# Side-chain replacements in a nanobody against a PAS domain-containing protein

The starting design was a 122-residue nanobody modelled against a PAS domain-containing protein from an Anaerolineae bacterium. Its CDR3 lay across a target helix and a neighbouring strand, while CDR2 and part of the framework covered the helix end and connecting loop. All structures were computed, and every binding outcome is a prediction drawn from a modelled interface rather than a measurement.

Target sequence: MTHKADLLTSFFDNADAVMYMKDGQGHFIMVNRRAAELAGLSQEELVGKTSYDLVPKDEADRVSAVDQKVRETRAPLNFKDKLTLPSGEVTLLDHKFPVSIDGYPNAIGGIAIVISE

Starting binder: QVQLQESGGGLVQPGGSLRLSCSASGSTSNIYSMGWYRQALGKQRELVANINRDGRTNYIDSVKGRFTISRDNAKNMVYLQMNSLKPEDTAVYFCNAFEFDENSVGYPRDYWGQGTQVTVSS

The predicted pose of the binder on its target:
């Protein structure tokens, strides 16, 4: 239990990719260190927020539409996303996928790589 | 813009089969996936099956093993083979195309056909 969880946490937080999970309403429920760095928040602060708390509405609407397509189809999807953050614009190649987990119906996960800053 | 035209609906007995077809025309170069949704009287529209550009498919549980989605990328056609039909499958079936260019930043867009009625007599 504890050893396996530590290994997974270390992998999760040391990856140079952005990794996250959202509930069915779009709240971040798990984010790695890289995701938090990019958002300019701690991991604790980022959990519970939505895209609408982080980026302009038109960008959040786009993210939400793609997220909803993943939920509806229950199929993974690659999404090139441009986000306006306090540090500037970043472009991400985001692989979004459905997640089946007790307590979080319609959850999705994502792994994203920054491809321009 | 993308225009979708469905065909192949009709009246069928329980246990029967139908094949739905959908053609996509217009600006089709950025269609990422195509699919079939259905809407029964008084209910919300629900996914039935989806197929990505690379051929990967997904189905709702209630149709797995009975329905098969396929596509002809050269003709921008998608098909739904519906076997072992049940009265619960009675609905208007809509073709969907999801426009999304994974190589550029653009707003994803759904296109819908006008629908084709499938009626499974009880």
């Amino acid at each position: 239990m504890t050893h396996k969880a530590d290994l997974l946490t270390s992998f999760f937080d040391n990856a140079d990719a952005v990794m996250y999970m959202k509930d069915g309403q779009g709240h971040f429920i798990m984010v790695n260190r890289r995701a938090a760095e990019l958002a300019g928040l701690s991991q604790e602060e980022l959990v519970g927020k939505t895209s609408y708390d982080l980026v302009p509405k038109d960008e959040a609407d786009r993210v939400s539409a793609v997220d909803q397509k993943v939920r509806e189809t229950r199929a993974p999807l690659n999404f090139k996303d441009k986000l306006t953050l306090p540090s500037g614009e970043v472009t991400l190649l985001d692989h979004k996928f459905p997640v089946s987990i007790d307590g979080y119906p319609n959850a999705i996960g994502g792994i994203a790589i920054v491809i321009s800053e | 813009q993308v225009q979708l035209q469905e065909s192949g609906g009709g009246l069928v007995q329980p246990g029967g089969s139908l094949r739905l077809s959908c053609s996509a025309s217009g600006s089709t170069s950025n269609i990422y996936s195509m699919g079939w949704y259905r809407q029964a009287l008084g209910k919300q529209r629900e996914l039935v099956a989806n197929i990505n550009r690379d051929g990967r498919t997904n189905y709702i549980d209630s149709v797995k093993g009975r329905f098969t989605i396929s596509r002809d990328n050269a003709k921008n056609m998608v098909y739904l083979q519906m076997n072992s039909l049940k009265p619960e499958d009675t609905a208007v079936y809509f073709c969907n195309a999801f426009e999304f260019d994974e190589n550029s930043v653009g707003y994803p867009r759904d296109y819908w056909g006008q629908g084709t009625q499938v009626t499974v007599s009880s």

Numbering is sequential along each chain, not by an antibody scheme. Binder Tyr37, Asn96 and Asp110 converged on target Lys69, while binder Phe98 and Phe100 reached the strand at Leu77 to Phe79. Each mutant was made from, and compared with, the best design so far, called the incumbent.

## 1. P108V

Binder Pro108, in CDR3, rested against target Arg62 and Val66. With P108V adopted, the binder was predicted to bind more tightly, and this mutant became the incumbent.

Valine kept the contact with Val66 and reached target Phe79. The pose shifted, giving binder Tyr32 and Asn58 hydrogen bonds to the target backbone at Pro76 and Glu72, respectively. A branched nonpolar side chain probably suited this hydrophobic patch, although the repositioning may also have contributed.

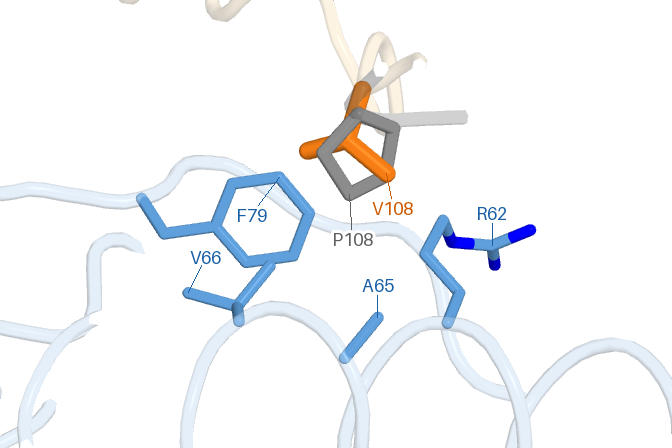
P108V near target Arg62, Ala65, Val66 and Phe79, with the old side chain gray, the new one orange and target residues blue. Dashes in these pictures mark polar contacts in a single prediction; only those that persist from model to model count as bonds in the text.

## 2. M34N

Binder Met34, in CDR1, had no stable contact with the target. In a word, the predicted effect of M34N was neutral. Asparagine made none either, consistent with a position outside the interface, and methionine was retained.

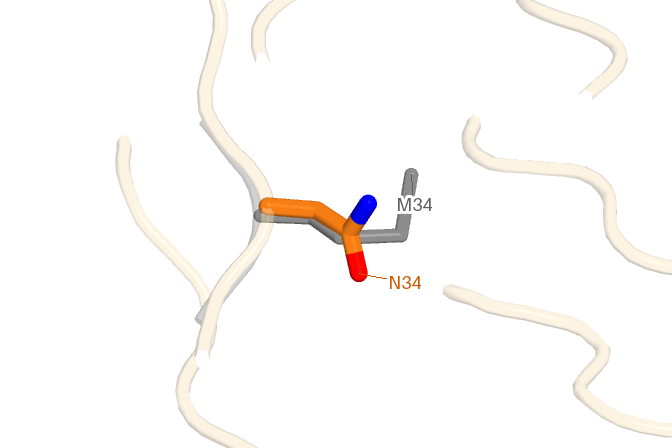
M34N, with no target residue near enough to be drawn.

## 3. F98Y

Binder Phe98, in CDR3, lay against target Val66 and Lys69. Here F98Y lowered predicted binding and was discarded. The mutant could not be placed reliably on the target. Its added hydroxyl may have lacked room or a polar partner among these largely nonpolar contacts.

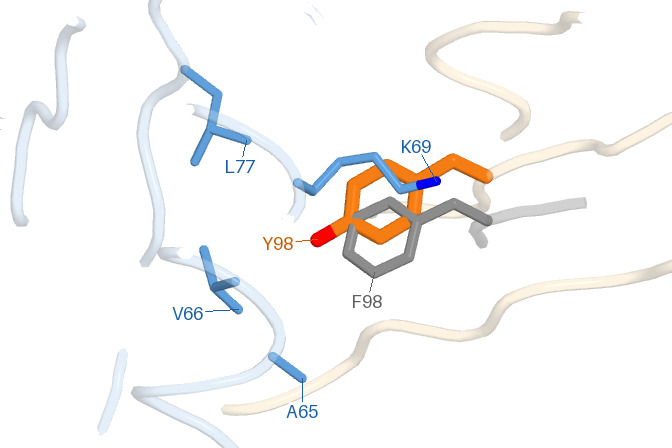
F98Y beside target Ala65, Val66, Lys69 and Leu77.

## 4. N52D

Binder Asn52, in CDR2, only grazed target Thr73 and Ala75. With N52D in place, the binder was expected to bind as before, so the incumbent stood. Aspartate found no lasting partner, and nearby hydrogen bonds rearranged, with binder Asn58 switching from the backbone of target Glu72 to that of Thr73. This edge seemed tolerant of a negative charge.

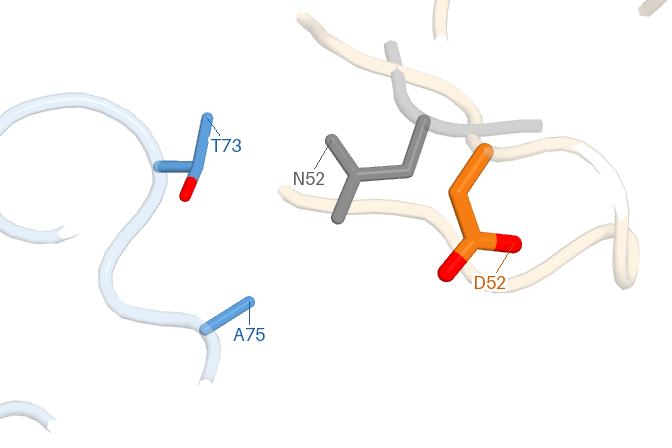
N52D near target Thr73 and Ala75.

## 5. V105G

Binder Val105, in CDR3, sat against the target strand at Lys80, Asp81 and Lys82. The computed verdict on V105G was worse, and valine stayed. The pose moved, and the glycine backbone hydrogen-bonded to target Arg62 instead. That bond apparently could not make up for the lost side-chain packing.

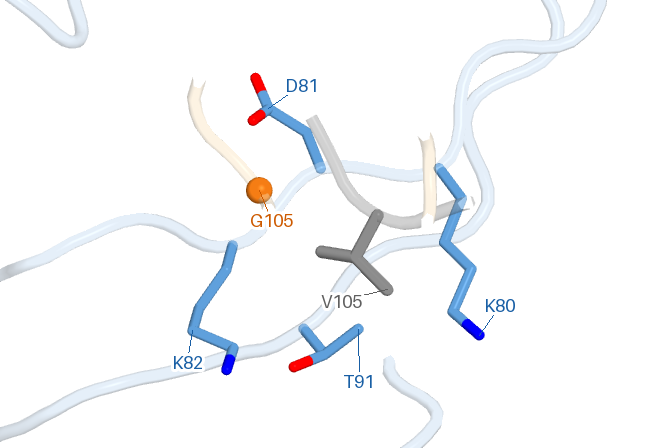
V105G beside target Lys80, Asp81, Lys82 and Thr91.

## 6. V105L

Leucine was next placed at binder position 105, where valine contacted target Lys80 to Lys82. V105L reduced predicted binding and was not kept. No dependable pose emerged. Leucine is also nonpolar but is longer and branches farther from the backbone, suggesting that shape mattered here.

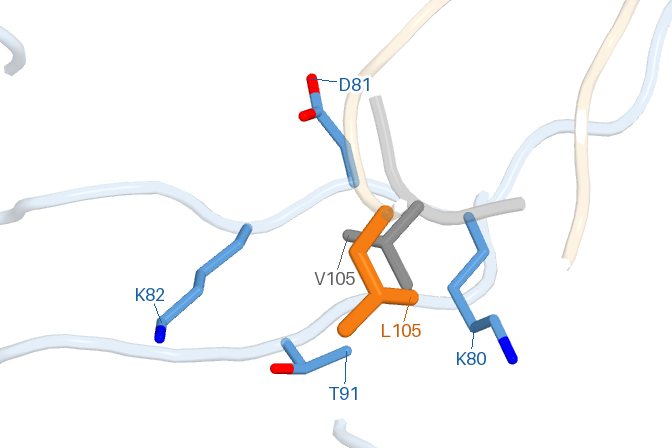
V105L beside target Lys80, Asp81, Lys82 and Thr91.

## 7. V105Q

Glutamine then replaced binder Val105 against the same stretch of target strand. With V105Q, the binder was predicted to hold the target more loosely, and the incumbent remained. The pose was again uncertain. Despite the charged neighbours, the site appeared to prefer compact valine to longer side chains, polar or not, and to none at all.

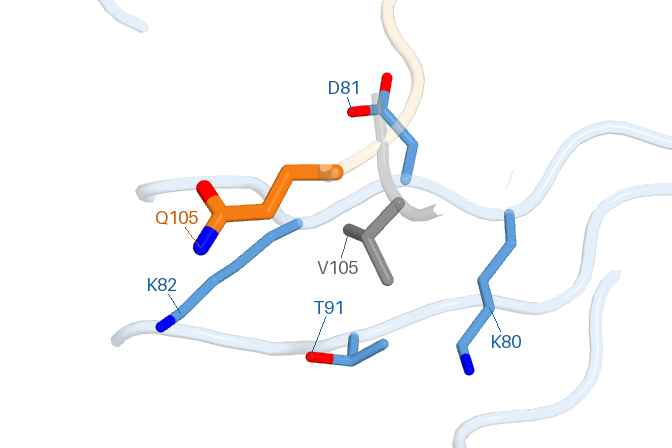
V105Q beside target Lys80, Asp81, Lys82 and Thr91.

## 8. N58V

Binder Asn58, in CDR2, hydrogen-bonded to the backbone of target Glu72 and leaned on Arg74. The prediction for N58V came out neutral, and asparagine was kept. Valine contacted target Thr73 and Arg74, so added packing may have offset the missing hydrogen bond.

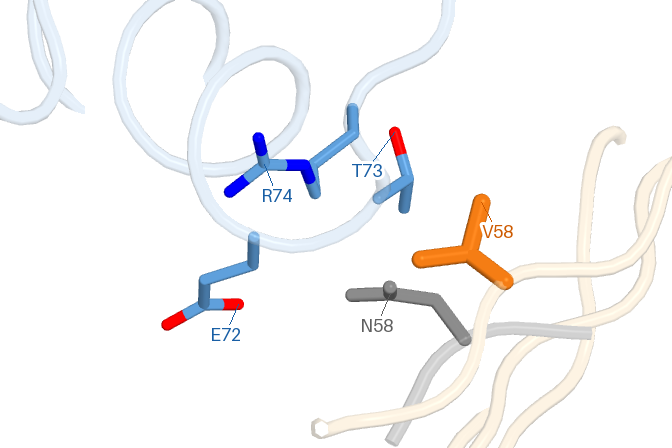
N58V near target Glu72, Thr73 and Arg74.

## 9. R53S

Binder Arg53, in CDR2, had no persistent target partner. Here R53S kept predicted binding steady and was not carried forward. Serine likewise stayed clear of the target, suggesting that the positive charge contributed little.

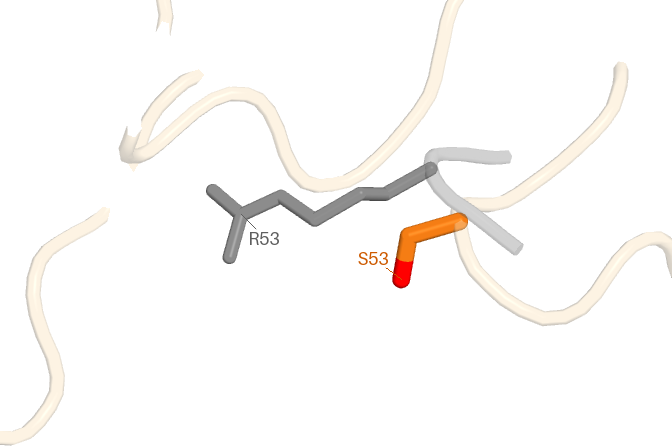
R53S, with no target residue within drawing range.

## 10. D110K

Binder Asp110, in CDR3, formed a salt bridge with target Lys69. With D110K introduced, the binder was predicted to bind far more loosely, and the mutant was dropped. No reliable pose was found. The charge reversal probably turned attraction to Lys69 into repulsion.

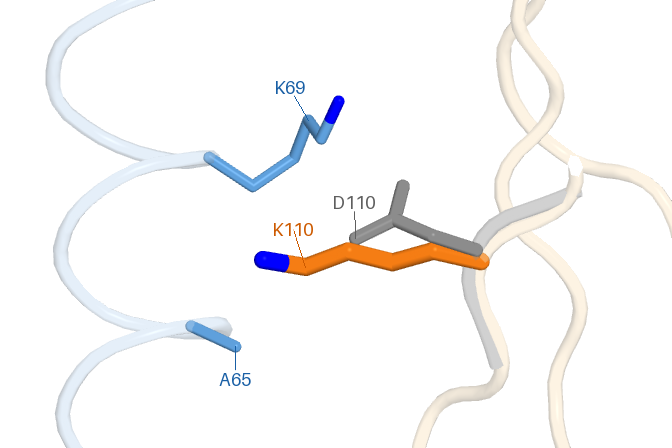
D110K laid onto the earlier design's pose, near target Ala65 and Lys69.

## 11. F100V

Binder Phe100, in CDR3, rested on target Asn78 and Phe79. In short, F100V was computed to be far better, and it became the incumbent.

Valine contacted target Leu77 instead. Binder Tyr32 also gained packing against target Lys69 and Thr73, with a hydrogen bond to the latter. Removing the bulky ring may have let CDR1 settle against the helix while preserving a nonpolar contact with the strand.

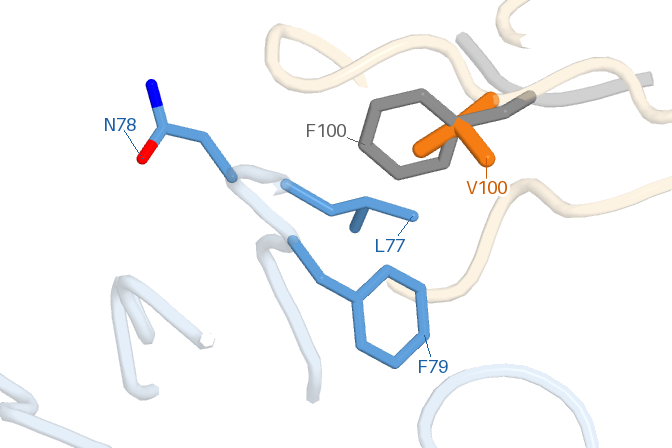
F100V beside target Leu77, Asn78 and Phe79.

## 12. S104A

Binder Ser104, in CDR3, brushed target Lys80. S104A left predicted binding unchanged, so serine stayed. Alanine made the same marginal contact, implying that the hydroxyl did little at the interface.

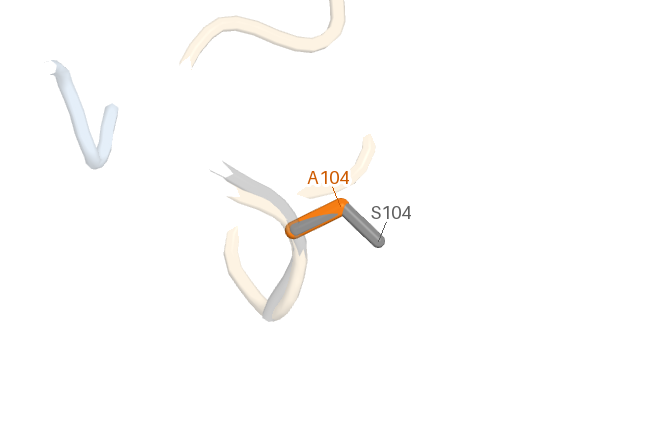
S104A, with no target residue close enough to appear.

## 13. N96L, F98N and V100F

These replacements all fell in CDR3, where binder Asn96 hydrogen-bonded to target Lys69, Phe98 lay against Val66 and Lys69, and Val100 met Leu77. With all three adopted, the binder was expected to bind far more loosely, and none was kept.

The mutant had no trustworthy pose. It removed a polar partner of Lys69, gave up aromatic packing and restored the ring at position 100. That reversal was probably costly, given mutant 11, but the individual effects could not be separated.

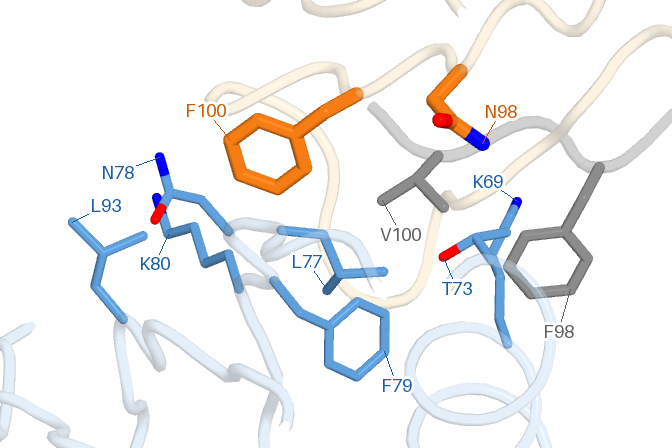
V100F and F98N near target Lys69, Thr73, Leu77, Asn78 and Phe79.

## 14. Y32F

Binder Tyr32, in CDR1, contacted target Lys69, Thr73 and Leu77 and hydrogen-bonded to Thr73 and the Ala75 backbone. In a word, Y32F was predicted to be neutral, and tyrosine remained. Phenylalanine lost the hydrogen bonds but kept the packing and added target Pro76, suggesting that the ring mattered more than the hydroxyl.

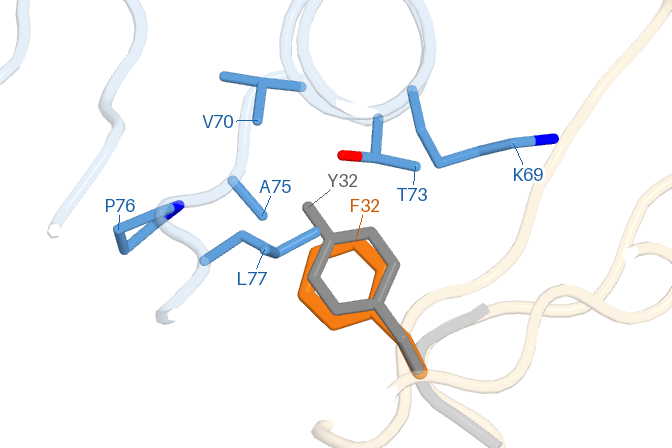
Y32F among target Lys69, Val70, Thr73, Ala75, Pro76 and Leu77.

## 15. R56S, S104I and D110E

Binder Arg56, in CDR2, hydrogen-bonded to the backbone of target Arg74. In CDR3, Ser104 skimmed target Lys80, and Asp110 by now had only slight contact with Lys69. Together, these replacements raised predicted binding, and the mutant became the incumbent.

Ser56 had no steady partner and Ile104 remained marginal, while Glu110 formed a salt bridge with Lys69. Binder Asn52 gained a hydrogen bond to the target Thr73 backbone, and binder Lys64 no longer sat close to the like-charged target Arg74. Glutamate's longer reach may have helped, but no replacement was tested alone.

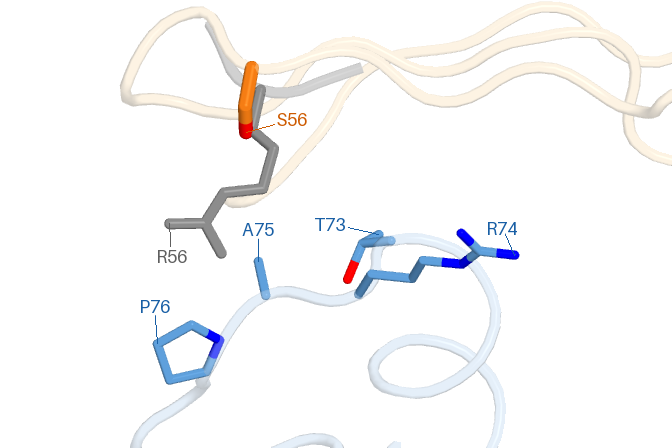
R56S near target Thr73, Arg74, Ala75 and Pro76.

## 16. Y32L, V105T and Y107L

Binder Tyr32 bridged target Lys69, Thr73 and Leu77, Val105 lay along Lys80 to Lys82, and Tyr107, in CDR3, lightly touched Phe79 and Lys80. With these replacements made, the binder was predicted to bind far more loosely, and the incumbent stood.

The pose shifted. Leu32 met target Phe79, Thr105 only grazed Arg62, Leu107 had no stable contact, and binder Val100 left target Leu77. Disturbing both the helix and strand contacts plausibly explained the decline, though no single replacement could be blamed.

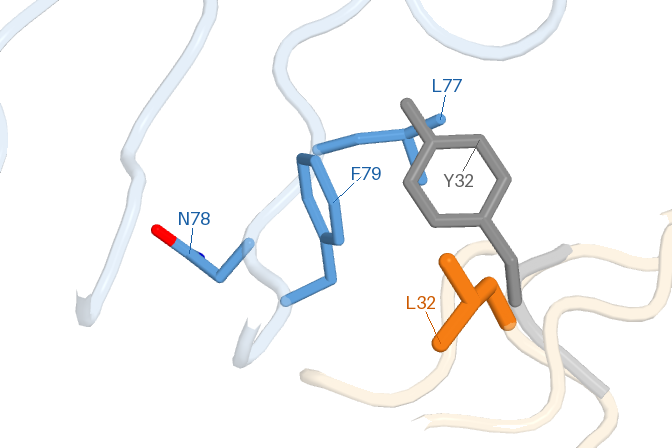
Y32L near target Leu77, Asn78 and Phe79, with the old binder laid onto the new pose.

## 17. F98R

Binder Phe98 still rested on target Val66 and Lys69. The computed verdict on F98R was far worse, and phenylalanine was retained. The mutant could not be positioned with confidence. Arginine probably brought repulsion from Lys69 and, like tyrosine and asparagine, put a polar group where a nonpolar ring fitted.

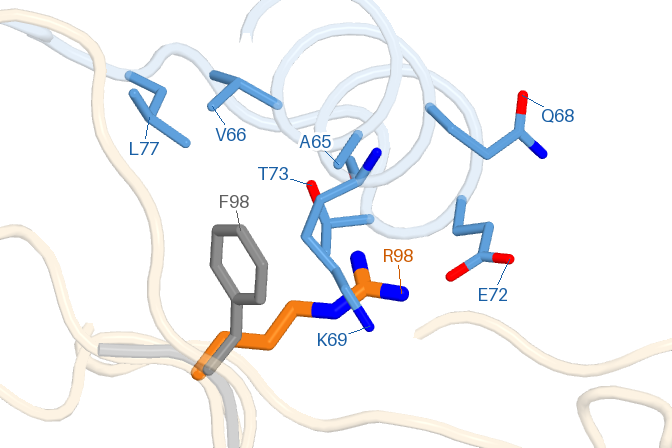
F98R laid onto the earlier design's pose, near target Val66, Gln68, Lys69, Glu72 and Leu77.

## The best design and what the target favors

Mutant 15 was the best overall, carrying R56S, F100V, S104I, P108V and D110E. It was predicted to bind far better than the starting design, with a confidently modelled interface.

Final binder: QVQLQESGGGLVQPGGSLRLSCSASGSTSNIYSMGWYRQALGKQRELVANINRDGSTNYIDSVKGRFTISRDNAKNMVYLQMNSLKPEDTAVYFCNAFEVDENIVGYVREYWGQGTQVTVSS

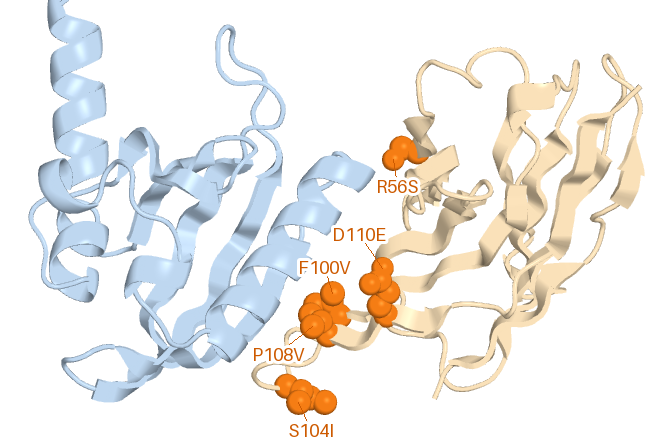
The final complex, with the target pale blue, the binder pale orange and side chains that differ from the start as orange spheres.

The predictions favored surrounding target Lys69 with an acidic side chain at binder position 110, hydrogen bonds from Tyr37 and Asn96, and aromatic rings at 32 and 98. Tyrosine or phenylalanine served at 32, whereas phenylalanine was preferred at 98. Compact valines were favored at binder position 100 against target Leu77, at 105 against Lys80 to Lys82, and at 108 against Val66 and Phe79.

Binder positions 34, 52, 53, 58 and 104 tolerated the single replacements tried. The predictions argued against positive charge facing target Lys69, polar groups at binder position 98, a bulky ring at 100, and either lengthening or removing the side chain at 105.